Side-chain changes in a nanobody against a Rhodobacterales HPt domain

The target is an HPt (histidine phosphotransfer) domain-containing protein from Rhodobacterales. The site lies on its helices and mixes acidic side chains with hydrophobic and small polar ones.

Target sequence: MIDWSQVKSLRADVGPEDFDEVVELFLEEVEEVVTRLKQDADVNELENDLHFLKGSAMNLGFSEFSALCQDGELRAAEGRGDEINLSKVVECYAVSKKAFVTDLPQVLH

Starting nanobody: QLQLVESGGGLVQAGGSMRLSCAASRNSGILSMGWHRQAPGKQRELVAKILVFRITYADSVKGRFTISRDNTKNTVYLQMNSLKVEDTAVYYCAAQLTSDLDFYWGQGTQVTVSS

Here is the predicted structure of the unmutated complex.
């Protein structure tokens, strides 16, 4: 789900006045990759894409999504990228983003 | 991975100007870019940083140094004016990615300000 302690840590690190723009940057960068995985995944880039998603998601507190990306990264590193359930990765992102956006205002009040 | 390539540096007279450049090996996922410096016998210190669009300067360089970033490139610049002997240091480019909040560092470039 969402690791809200990590979200608060990120906010403290970047500063409250910049947090909204930082979150927008994280979401834009992550969604560019997720969209590519959904529509036109490149087997040769899967390991790099999932590595990027794993790290960015972890820093944004998307802990379940980050764990799925890590599992996929490991499979891609073993040359088994075709075994990765990309639909599950995309769906987990969508659920995670909805939870994040819905609850963020109340968590930070 | 991220590689940072610095250019510029060298010897300059006090009161002079110098411009440093730093190019990153990728254009996407960059959270921050900036410059740190380490003078002989001192700890490395922040000089200037751009976080997304917010610029921060060390007090010792405010009004004299200007950091900027090319929006179409993954390059950051440090314009150093009114240089003082105290500005003598190795200047390091630094960057953070959204995927890795630890700093990536360049190899550094020597700036020497003579009186």
């Amino acid at each position: 789900m969402i690791d809200w302690s990590q979200v608060k840590s990120l906010r403290a690190d970047v500063g409250p006045e910049d947090f909204d723009e930082v979150v927008e940057l994280f979401l834009e960068e992550v969604e560019e990759v997720v969209t590519r995985l959904k529509q036109d995944a490149d087997v040769n880039e899967l390991e790099n894409d999932l590595h990027f998603l794993k790290g960015s998601a972890m820093n944004l507190g998307f802990s379940e999504f980050s764990a799925l990306c890590q599992d996929g990264e490991l499979r891609a590193a073993e040359g088994r990228g075709d075994e990765i359930n990309l639909s599950k990765v995309v769906e987990c992102y969508a659920v995670s983003k909805k939870a994040f956006v819905t609850d963020l205002p109340q968590v930070l009040h | 991975q991220l590689q940072l390539v610095e250019s510029g540096g060298g010897l300059v007279q006090a009161g002079g100007s110098m411009r440093l450049s730093c190019a990153a090996s990728r254009n996407s996922g960059i959270l921050s870019m900036g410059w740190h410096r380490q003078a002989p016998g001192k700890q490395r210190e922040l000089v200037a940083k751009i976080l997304v669009f917010r610029i921060t300067y060390a007090d010792s360089v405010k009004g004299r140094f200007t950091i900027s970033r090319d929006n179409t490139k993954n390059t950051v610049y440090l314009q150093m004016n009114s240089l003082k002997v105290e500005d003598t240091a190795v200047y390091y480019c630094a960057a953070q990615l959204t995927s890795d909040l630890d700093f990536y560092w360049g190899q550094g470039t020597q700036v020497t300000v003579s009186s």

Numbering runs sequentially along each chain, without an antibody scheme. Both the structures and the binding effects are computed rather than measured, so they could be mistaken. Each design is made from and compared with the best so far, the working design.

With L51I in CDR2, the binder is predicted to bind the target much less readily. Leu51 rests against the target's Asp18, while the isoleucine version has no reliable placement on the target. The two side chains are the same size, so the trouble may be shape, since isoleucine branches right next to the backbone.

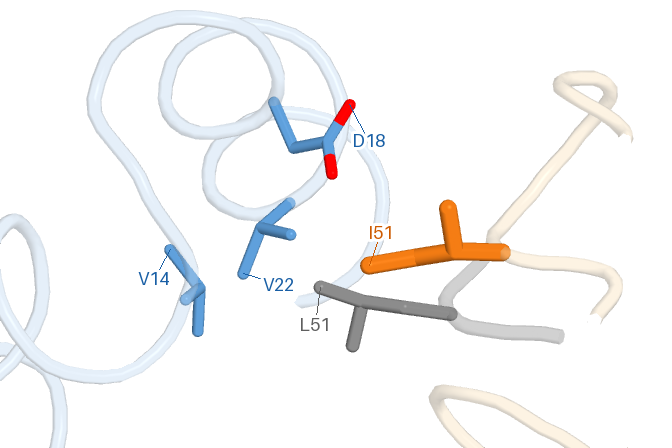
L51I near target Val14, Asp18 and Val22, with the old side chain gray, the new one orange and target residues blue. Throughout, dashed lines are the polar contacts of just the one model drawn; the text goes by what most predictions agree on, which may be fewer bonds.

For F53Y together with T98N, modelled binding is far looser. The binder's Phe53 has no steady contact, but its Thr98, in CDR3, lies against target Leu25 and Phe26 and hydrogen bonds to Ser56, with a backbone hydrogen bond to Asn59. No convincing complex forms after the changes. Thr98 is the likelier cause, though this pair cannot establish that.

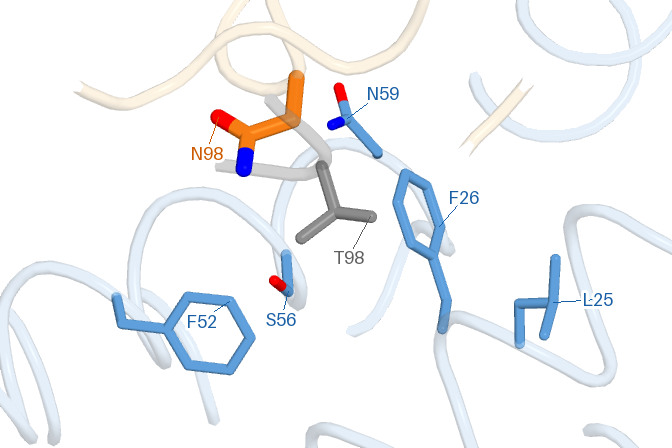
T98N with target Leu25, Phe26, Phe52, Ser56 and Asn59.

The change T98S brings a steep decline in predicted binding. Serine keeps the hydroxyl that could bond to target Ser56, yet the binder's position becomes uncertain. It lacks threonine's methyl group, which plausibly supplies the packing against target Leu25 and Phe26 and helps aim the hydroxyl.

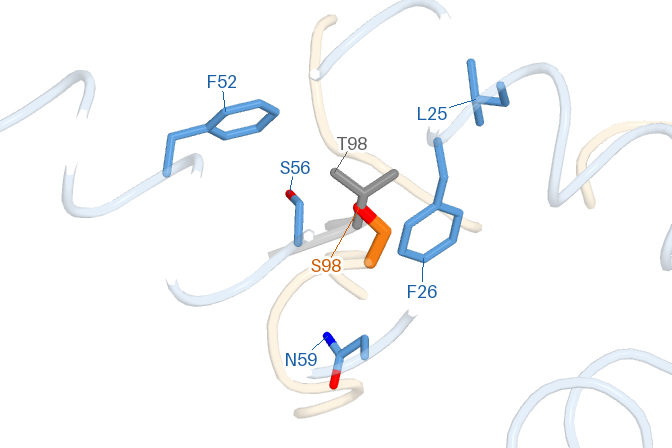
T98S laid onto the earlier design's pose, with target Leu25, Phe26, Phe52, Ser56 and Asn59.

The L31I form is predicted to perform worse than the working design. In CDR1, Leu31 touches target Val22 and Leu25. Isoleucine shifts to Leu25 and Phe26, and the binder's Thr98 loses its own contact with Leu25. The two loops share this hydrophobic patch, so reshaping one may unsettle the other.

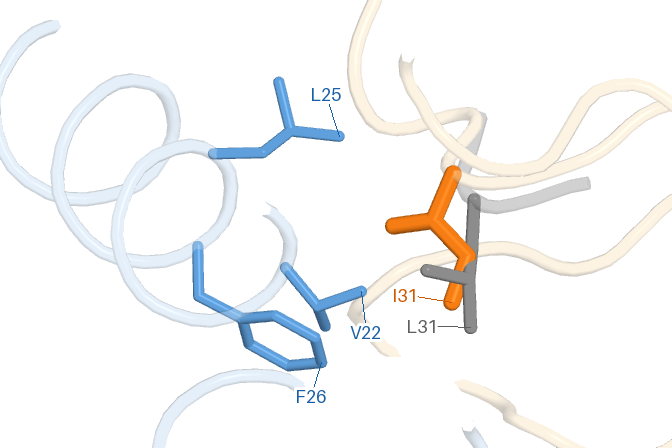
L31I beside target Val22, Leu25 and Phe26.

Given F53H and R54K in CDR2, the binder is expected to bind more readily, and this becomes the working design. His53 leans on target Glu21, where phenylalanine had no lasting partner. Arg54 lay against target Asp18 and formed a salt bridge with it, whereas Lys54 bridges to both Glu17 and Asp18. Both changes seem suited to this acidic stretch, and neither can be credited alone.

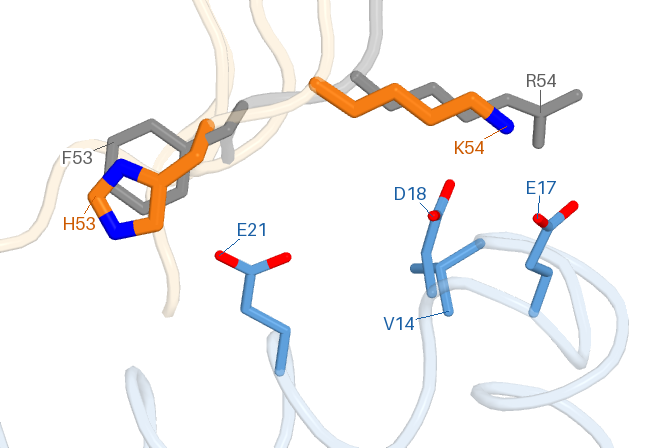
F53H and R54K with target Val14, Glu17, Asp18 and Glu21.

As for S99G in CDR3, computed binding is much looser. Ser99 sits against target Phe52 and Gly55, with a backbone hydrogen bond to Ser56, and the glycine design finds no dependable fit. Glycine could make that bond in principle, so lost side-chain packing or a floppier loop is the more likely explanation.

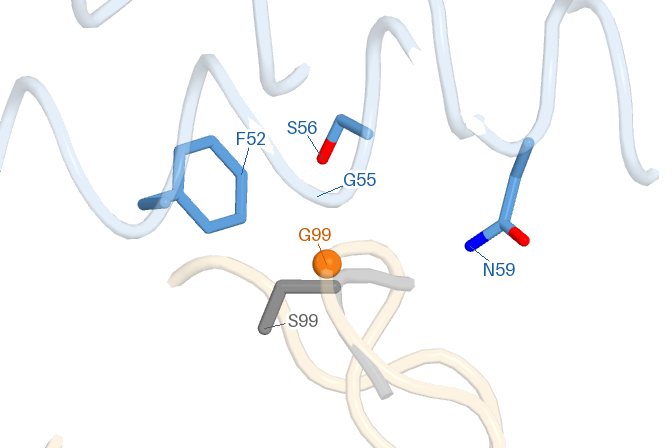
S99G near target Phe52, Gly55, Ser56 and Asn59.

Making the change L31E sends predicted binding sharply down. Leu31 contacts target Val22 in the working design, and with glutamate the complex is poorly defined. A negative charge is probably costly on a hydrophobic patch, especially one bordered by the target's own carboxylates.

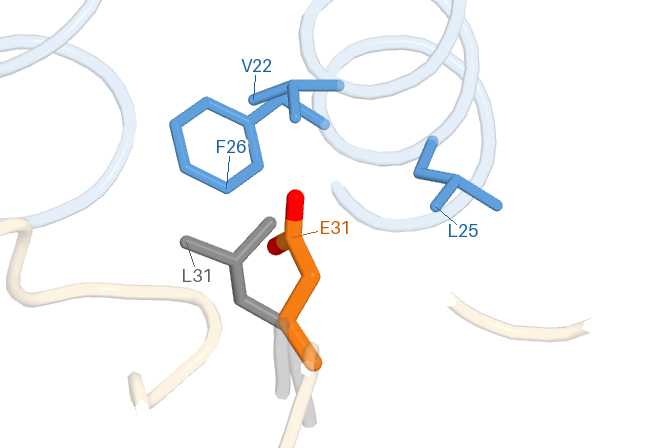
L31E with target Val22, Leu25 and Phe26.

Against the target, the H53S form is modelled as doing better than the working design, and it is carried forward. Histidine only rested on target Glu21, while serine hydrogen bonds to it. The binder's Leu31 also picks up target Phe26. A short hydroxyl donor may suit this carboxylate better than a bulky ring does.

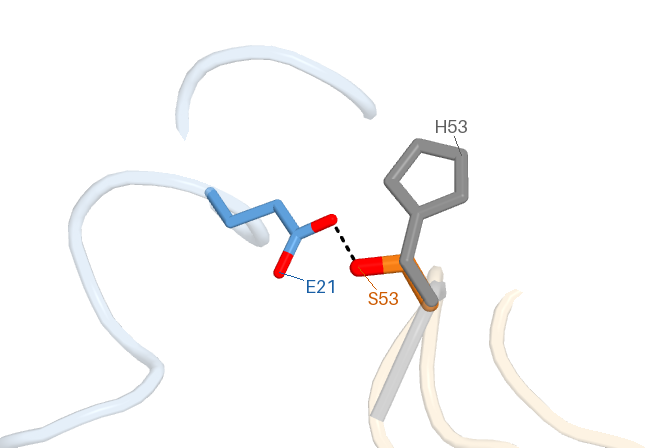
H53S beside target Glu21.

Carrying V52I and K54R, the binder is predicted to engage far less readily. Val52 nestles among target Glu21, Val22 and Leu25, and Lys54 here pairs with target Asp18. The new design gives no trustworthy contacts to compare. An extra carbon at 52 could crowd the helix, or arginine could fit less well, but the two effects are not separated.

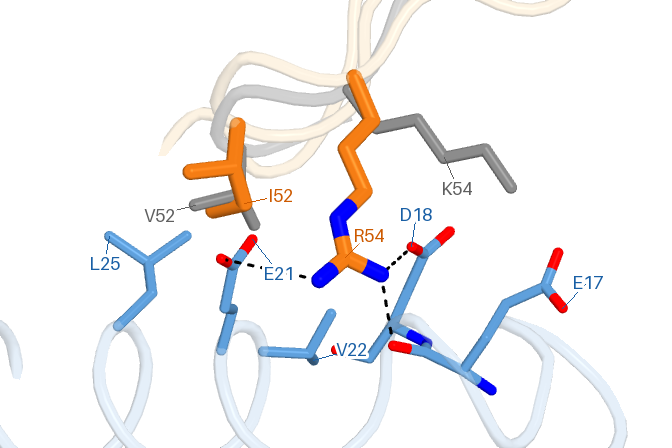
V52I and K54R with target Glu17, Asp18, Glu21, Val22 and Leu25.

With L101Y in CDR3, the expected hold on the target is much looser. Leu101 lies against target Asn59, and the tyrosine version cannot be placed with any certainty. Its long, rigid ring may need more room than this spot offers.

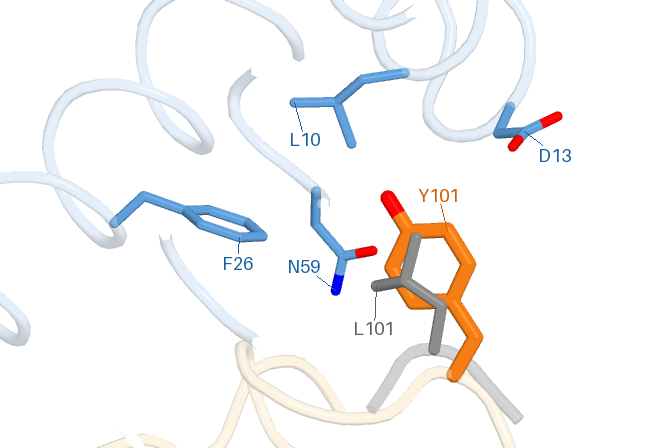
L101Y near target Leu10, Asp13, Phe26 and Asn59.

The paired changes S28K and L51Y produce a large drop in computed binding. Binder position 28 only grazes target Glu29 as either serine or lysine, so the added charge gains no salt bridge. Tyr51 keeps leucine's contact with target Asp18 and also reaches Val14 and Val22. These contacts do not explain the drop, and they show that touching more of the target need not help.

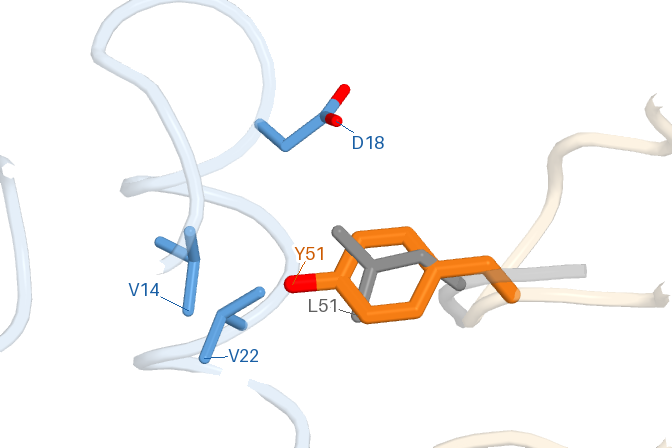
L51Y with target Val14, Asp18 and Val22.

The S28G form is predicted to outperform the working design and replaces it. Position 28 still only brushes target Glu29. Elsewhere in CDR1, Arg26 now settles on target Phe52, while Leu31 lets go of target Phe26. Glycine allows backbone angles that other residues disfavor, so the benefit may come from letting the loop rearrange.

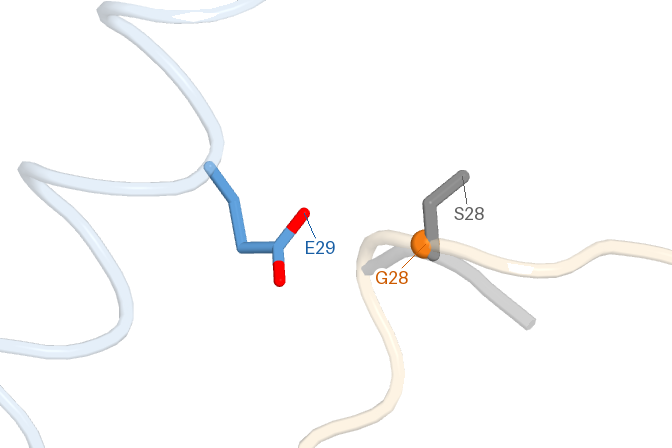
S28G beside target Glu29.

After K54I, the binder is modelled as binding less readily. Lys54 forms salt bridges with target Glu17 and Asp18, whereas isoleucine simply lies against Asp18 and Glu21. The position stays in contact, but a hydrocarbon cannot offset those negative charges, which probably accounts for the loss.

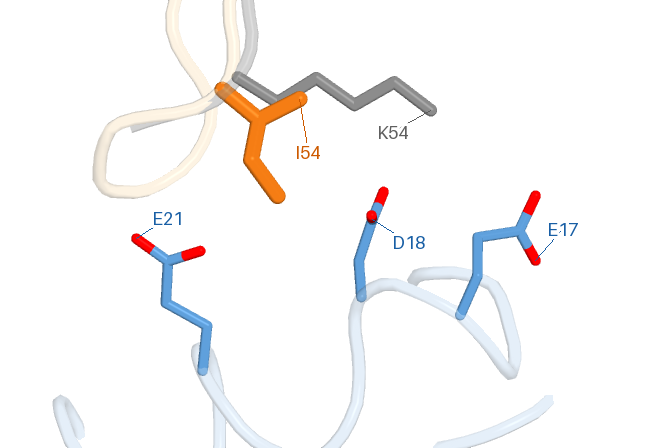
K54I with target Glu17, Asp18 and Glu21.

In the case of L31V, predicted binding is far looser. Valine keeps leucine's contact with target Val22 and adds Leu25, and the binder's Leu51 also reaches Val22. However, binder Arg26 comes off target Phe52. The shorter side chain may shift how the nanobody sits, though the contacts alone hardly account for so large an effect.

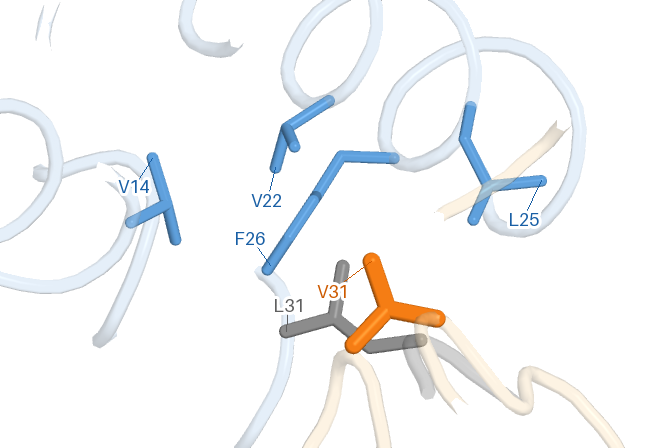
L31V near target Val14, Val22, Leu25 and Phe26.

Combining G29S with L31I leads to a severe decline in expected binding. Gly29 makes a backbone hydrogen bond to target Glu29 and Leu31 touches target Val22, but the changed binder has no well-defined bound position. L31I was already unfavorable alone in an earlier background. Serine may add strain to the loop, although its share is unknown.

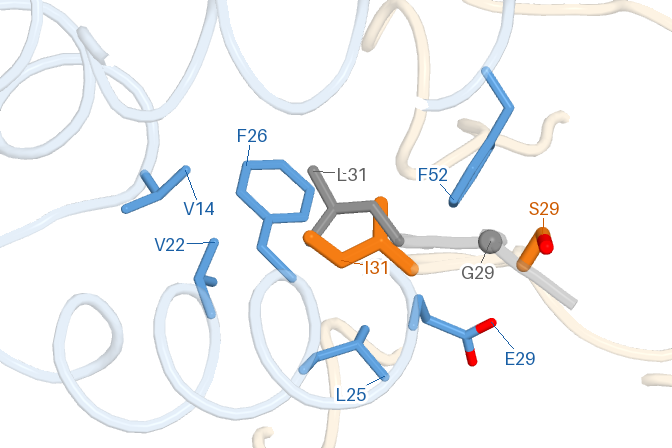
G29S and L31I with target Val14, Val22, Leu25, Phe26, Glu29 and Phe52.

The S99M form fares far worse than the working design in the prediction. Ser99 fits close against target Phe52 and Gly55, and methionine yields no credible docked arrangement. A long side chain may push the loop too far out for its backbone bond to target Ser56. Since glycine also does badly, the position seems to need a small side chain.

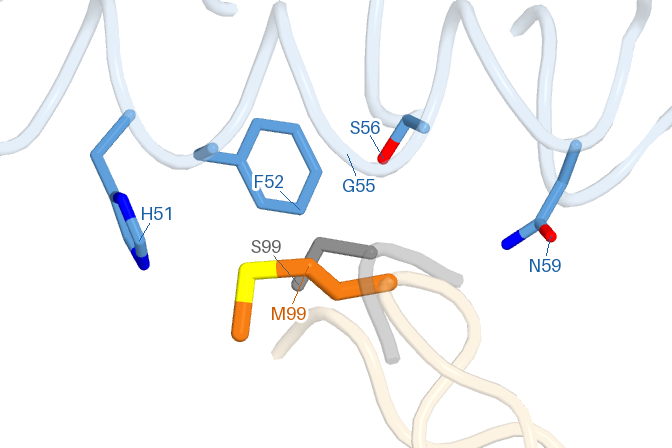
S99M near target His51, Phe52, Gly55, Ser56 and Asn59.

With V52R, the binder is computed to bind much less readily. Valine's snug contact with target Glu21, Val22 and Leu25 gives way to an unresolved complex. Arginine might look attractive beside an acidic helix, but this particular spot is largely hydrophobic and probably too tight for it.

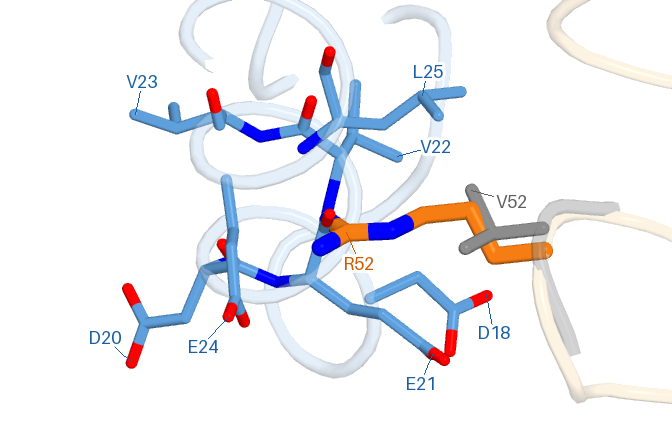
V52R laid onto the earlier design's pose, with target residues including Asp18, Glu21, Val22 and Leu25.

For T98N on its own, modelled binding is far looser. Threonine's contacts with target Leu25, Phe26, Ser56 and Asn59 have no reliable counterpart in the new model, so the change is damaging even without F53Y. Asparagine, like serine, can hydrogen bond but lacks a methyl group, which suggests that this position needs polar and nonpolar features together.

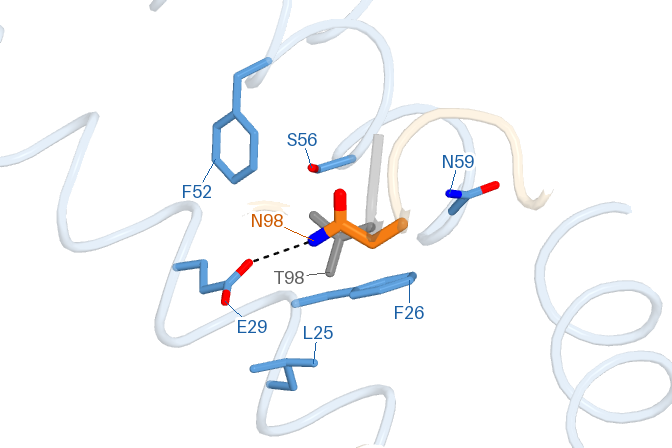
T98N with target Leu25, Phe26, Glu29, Phe52, Ser56 and Asn59.

The best design overall carries S28G, F53S (by way of histidine) and R54K. It is predicted to bind far better than the start, and its interface is modelled with confidence.

Its sequence: QLQLVESGGGLVQAGGSMRLSCAASRNGGILSMGWHRQAPGKQRELVAKILVSKITYADSVKGRFTISRDNTKNTVYLQMNSLKVEDTAVYYCAAQLTSDLDFYWGQGTQVTVSS

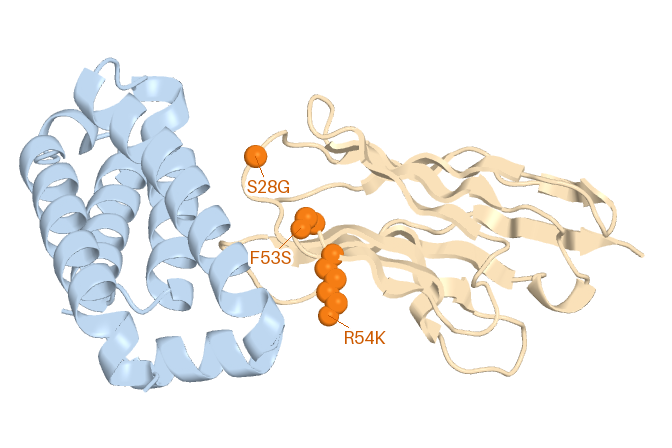
The whole final complex, with the target pale blue, the binder pale orange and side chains that differ from the start as orange spheres.

The predictions favor a binder that fits the target's hydrophobic patch closely. That means binder Leu31 on target Val22, Val52 against target Glu21, Val22 and Leu25, and Thr98 covering target Leu25 and Phe26 while bonding to Ser56 and Asn59. Beside these, they favor a small Ser99 over target Phe52 and Gly55, with leucines at binder positions 51 and 101 against target Asp18 and Asn59 respectively.

Along the acidic edge, they favor a small hydrogen bond donor at binder position 53 for target Glu21, and lysine at 54 for target Glu17 and Asp18. In CDR1, the preferred loop has glycines at 28 and 29, with the backbone of Gly29 bonded to target Glu29 and Arg26 resting on target Phe52. The changes to avoid are a charge like glutamate at binder position 31 or arginine at 52, extra bulk at 99 or 101, and a hydrocarbon at 54. Even conservative swaps deserve caution, since those tried at 31, 51 and 98 all weaken predicted binding.